The binder covered a surface of the DUF2757 family protein from Bacillales that is built from strands, helices and their connecting loops, and that mixes hydrophobic side chains with charged and polar ones. The binder was a nanobody, and its three variable loops (CDR1 to CDR3) and framework all met this surface. All structures and binding outcomes described here were computed, and none was measured.

Target sequence: MSIRYTCRCCGMKIAEFDESQVTEAQLGFDSLTPEERALIISREQSGDTVVSITCDYCREALIQHPELSLVGNPLQ

Starting nanobody: EVQLVESGGGLVKPGGSLRLSCAASGFPVSSDVMAWFRQAPGKEREFVSAINTDGITYYADSVKGRFTISRDNAKNSLYLQMNSLRAEDTAVYYCARYSDIRIGGYYLIIPYWGQGTLVTVSS

Residues were numbered sequentially along each chain, not by an antibody scheme. Each mutation was made in, and compared with, the working design, the best-ranked variant up to that point.

## Trial 1: I110V

I110V shortened Ile110 of CDR3, which lay against target Leu39. The variant ranked about the same and was not kept. It could not be placed reliably on the target, so contacts offered no explanation.

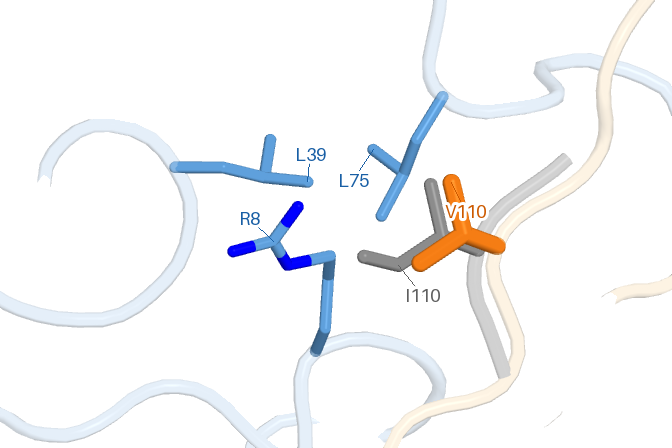
I110V near target Arg8, Leu39 and Leu75, with the old side chain gray, the new one orange and target residues blue. In every panel, a dashed line is a polar contact in that particular model; the text follows the consensus of the predictions, so the two can differ.

## Trial 2: Y107E

In CDR3, Y107E replaced a tyrosine that rested on target Arg59 and shared a backbone-to-backbone hydrogen bond with target Thr54. The calculation disfavored it. No dependable pose emerged, but the ring's broad surface may have suited Arg59 better than an opposite charge here.

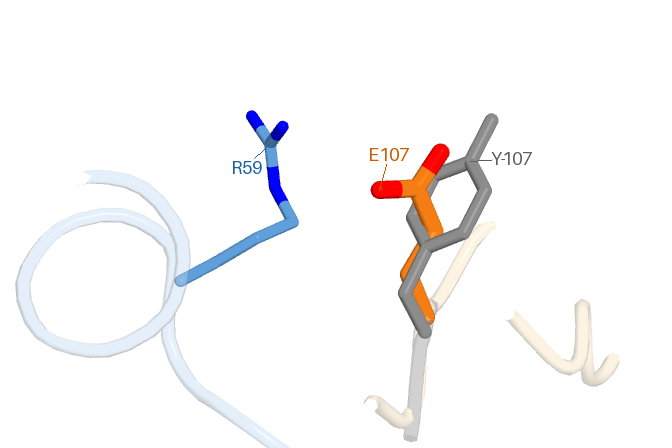
Y107E beside target Arg59.

## Trial 3: L108G

L108G removed the CDR3 side chain that contacted target Arg8, Ile40 and Ile53. This better predicted binder became the working design. Gly108 only grazed target Ile53 and Thr54, but binder Tyr106, Ile110 and Pro111 gained contacts with target Ala15, Ile40 and Val71, respectively, while binder Ile103 left target Leu32. Leucine had perhaps crowded the site.

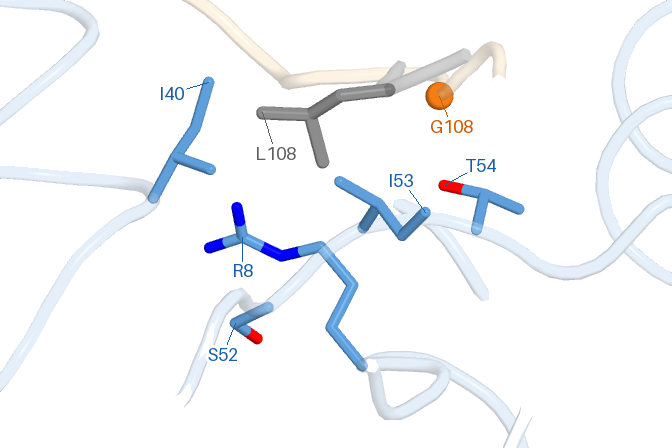
L108G among target Arg8, Ile40, Ser52, Ile53 and Thr54.

## Trial 4: Y58F

Tyr58 in CDR2 touched target Pro66 and hydrogen-bonded to the backbone of target Gln64; Y58F removed its hydroxyl. The ranking hardly moved, and tyrosine stayed. Phenylalanine kept the Pro66 contact, suggesting that the hydrogen bond added little.

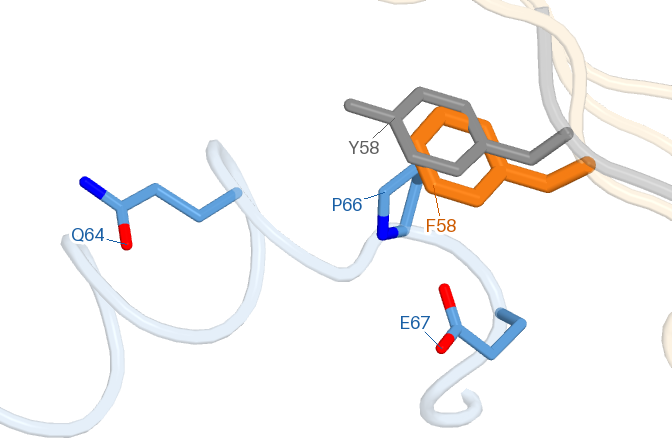
Y58F with target Gln64, Pro66 and Glu67.

## Trial 5: Y112M

Y112M replaced a CDR3 tyrosine hydrogen-bonded to target Glu36. The calculation was indifferent, and the mutation was dropped. Met112 made no lasting contact. Gains elsewhere, including binder Tyr98 against target Leu70, may have offset losses such as binder Tyr106 against target Ile53.

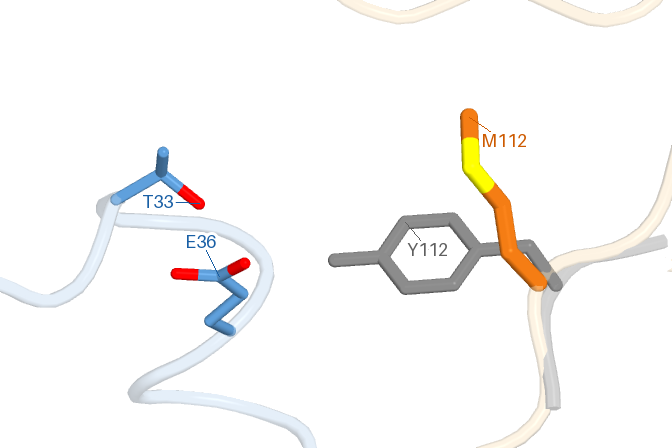
Y112M near target Thr33 and Glu36.

## Trial 6: G108H

G108H introduced a ring where binder Gly108 had skimmed target Ile53 and Thr54. The variant ranked worse. Its pose was uncertain, although histidine, like leucine, may have been too bulky.

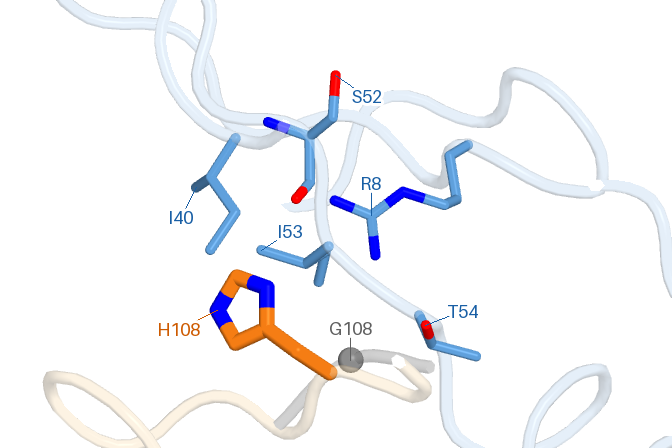
G108H among target Arg8, Ile40, Ser52, Ile53 and Thr54.

## Trial 7: G108T

G108T gave the same glycine, at the edge of target Ile53 and Thr54, a small, branched, polar side chain. It was favored by the calculation and carried forward. Thr108 packed against target Ile40 and Ile53 and hydrogen-bonded to the backbone of target Ser52. Among other shifts, binder Ile103 regained target Leu32. Threonine seemed compact enough to fit while serving both hydrophobic and polar neighbors.

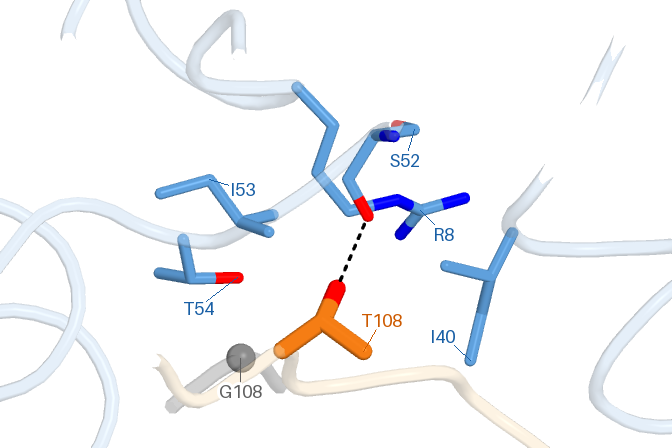
G108T among target Arg8, Ile40, Ser52, Ile53 and Thr54.

## Trial 8: D100R

D100R reversed the charge of Asp100 in CDR3, the salt-bridge partner of target Arg59. The result was a poorer predicted binder. Arg100 found no stable contact, probably because like charges had replaced an attractive pair.

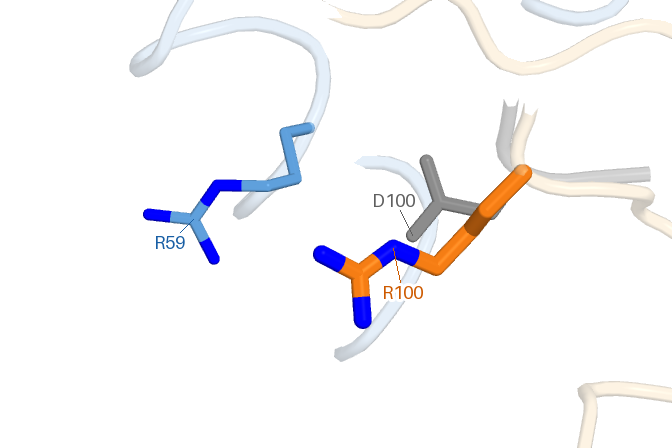
D100R beside target Arg59.

## Trial 9: Y58F

Y58F was repeated with binder Thr108 present, when Tyr58 touched target Gln64 and Pro66 and bonded to the Gln64 backbone. This time it ranked better and was retained. Phe58 kept both packing contacts without the hydrogen bond; binder Ile110 gained target Leu75, and binder Phe37 lost target Leu70. The mutation's value apparently depended on the surrounding interface, though the contacts did not reveal how.

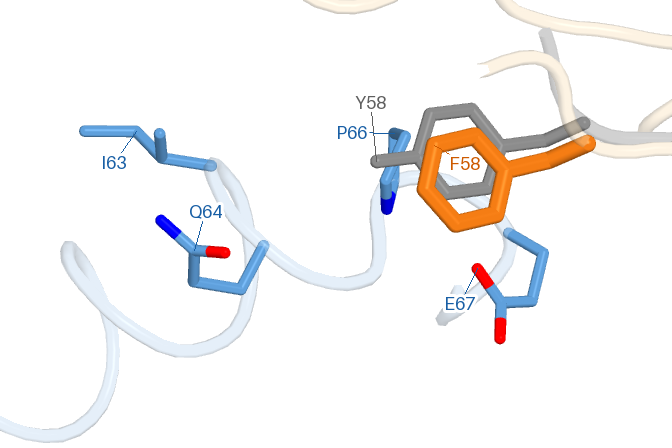
Y58F with target Ile63, Gln64, Pro66 and Glu67.

## Trial 10: A50M

A50M lengthened Ala50 of CDR2, which sat against target Pro66. The calculation disfavored the change. Met50 still touched the proline, but binder Val33 and Tyr98 lost their hold on it, suggesting that the longer chain displaced its neighbors.

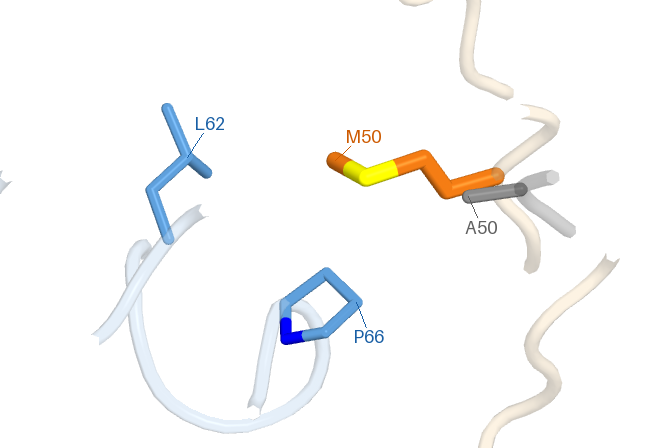
A50M near target Leu62 and Pro66.

## Trial 11: G104P

G104P stiffened CDR3 at a glycine that brushed target Leu27 and Gly28. It ranked far worse. Pro104 packed against both, but binder Ile103 lost target Phe29 and Ile40, and binder Thr108 lost a hydrogen bond to target Thr54. Proline's restricted backbone probably distorted the loop.

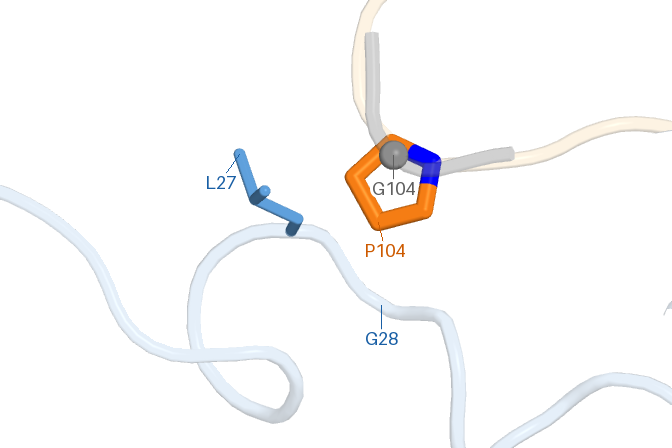
G104P beside target Leu27 and Gly28.

## Trial 12: A50L

A50L put a branched side chain where binder Ala50 met target Pro66. The variant was a poorer predicted binder. Leu50 reached target Pro66 and Glu67, but binder Phe47 and Phe58 left the proline, and binder Tyr98 lost its hydrogen bond there. Crowding was again the likely cause.

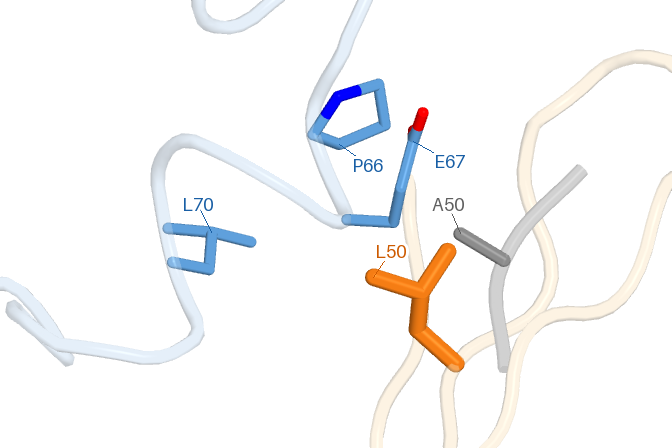
A50L near target Pro66, Glu67 and Leu70.

## Trial 13: F58W

F58W enlarged the CDR2 ring lying on target Gln64 and Pro66. It ranked worse. Trp58 touched the same residues, so the contacts left the decline unexplained.

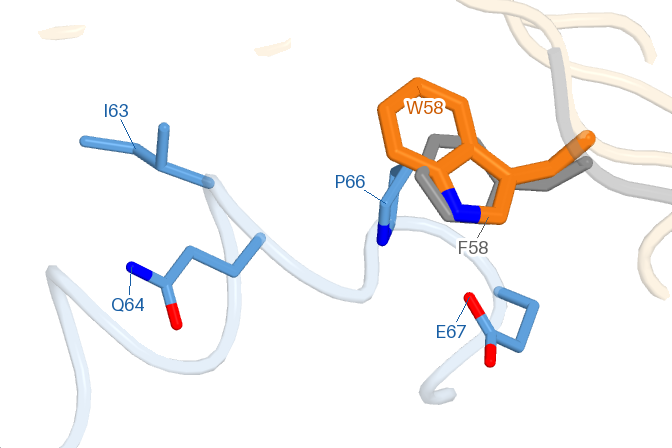
F58W with target Ile63, Gln64, Pro66 and Glu67.

## Trial 14: D100Y

D100Y exchanged the binder aspartate paired with target Arg59 for a neutral aromatic residue. The calculation strongly disfavored it. Tyr100 packed against and hydrogen-bonded to Arg59, while binder Tyr106 and Ile110 lost target Ile14 and Leu75, respectively. Together with D100R, this suggested a need for a compact negative charge.

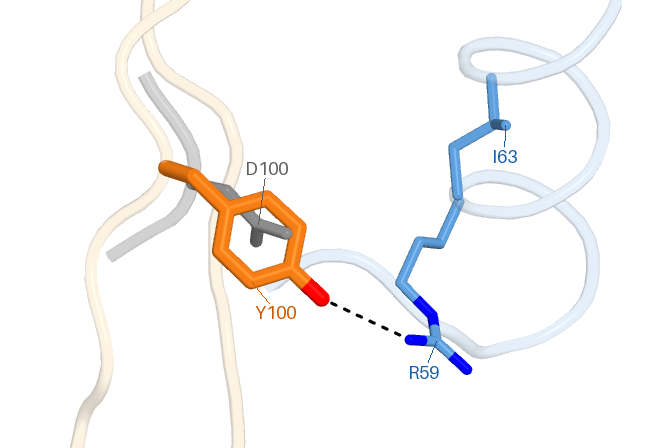
D100Y near target Arg59 and Ile63.

## Trial 15: A50R

A50R replaced the binder's methyl group against target Pro66 with a long, charged chain. This gave a far poorer predicted binder. Arg50 kept that contact and bonded to the backbone of target Ile63, but binder Val33 and Tyr98 no longer packed against Pro66, and binder Thr108 lost its bond to target Thr54. As with methionine and leucine, size seemed to be the obstacle.

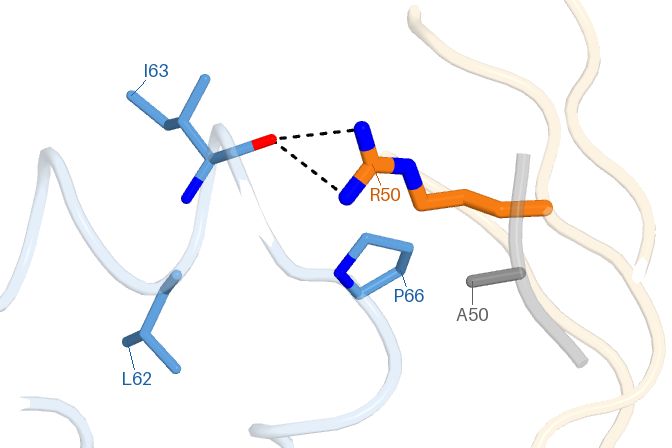
A50R near target Leu62, Ile63 and Pro66.

## Trial 16: T108E

T108E placed an acid where binder Thr108 touched target Ile40 and Ile53 and bonded to target Ser52 and Thr54. It ranked far worse. No trustworthy pose was obtained; glutamate was plausibly too long, and its charge costly to bury beside isoleucines.

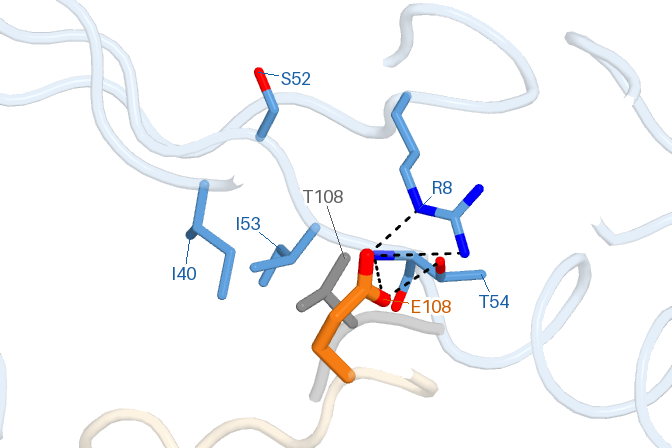
T108E among target Arg8, Ile40, Ser52, Ile53 and Thr54.

## Trial 17: P111I

P111I replaced a CDR3 proline resting on target Leu70. The variant was a comparable predicted binder and was not adopted. Ile111 made only glancing contact with target Pro74 and Leu75, suggesting that the proline's packing was dispensable.

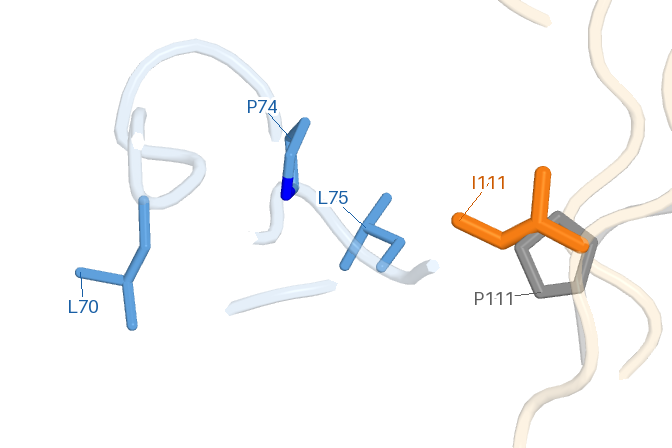
P111I near target Leu70, Pro74 and Leu75.

## Trial 18: N52R

N52R extended Asn52 of CDR2, which scarcely reached target Ile63. The calculation favored it, and it was kept. Arg52 hydrogen-bonded to the backbone of target Gln64 and packed against Gln64 and Pro66, while binder Phe58 gained target Glu67. Arginine's length probably bridged a gap that asparagine could not.

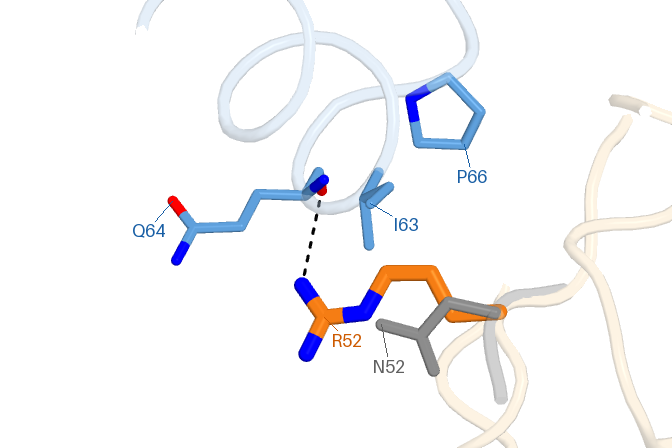
N52R with target Ile63, Gln64 and Pro66.

## The final design and the target's preferences

The best design overall carried N52R+Y58F+L108T. It ranked far better than the start, and its interface was predicted with confidence.

Final nanobody: EVQLVESGGGLVKPGGSLRLSCAASGFPVSSDVMAWFRQAPGKEREFVSAIRTDGITFYADSVKGRFTISRDNAKNSLYLQMNSLRAEDTAVYYCARYSDIRIGGYYTIIPYWGQGTLVTVSS

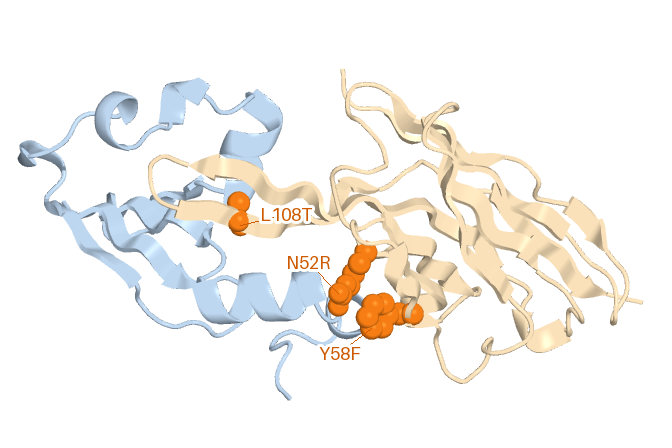
The final complex, with the target pale blue, the binder pale orange and side chains differing from the start as orange spheres.

The predictions favored a binder that held two patches. On the first, CDR3 laid the hydrophobic side chains of Ile101, Ile103, Tyr106 and Ile110 over a surface including target Phe29, Ile40 and Ile53, while binder Tyr107 and Ile109 made backbone hydrogen bonds to target Thr54. The preferred loop had aspartate at 100 to pair with target Arg59, flexible glycine at 104, an aromatic ring at 107 and small, hydrogen-bonding threonine at 108.

On the second, binder Val33, Phe47, Ala50, Arg52, Phe58 and Tyr98 surrounded target Pro66. Here the predictions favored a small residue at 50, a long hydrogen-bond donor at 52 and, alongside Thr108, phenylalanine at 58. They tolerated the mutations tried at binder positions 110 to 112, but argued against bulk at 50 or 108, tryptophan at 58, proline at 104, glutamate at 107 or 108, and loss of the negative charge at 100.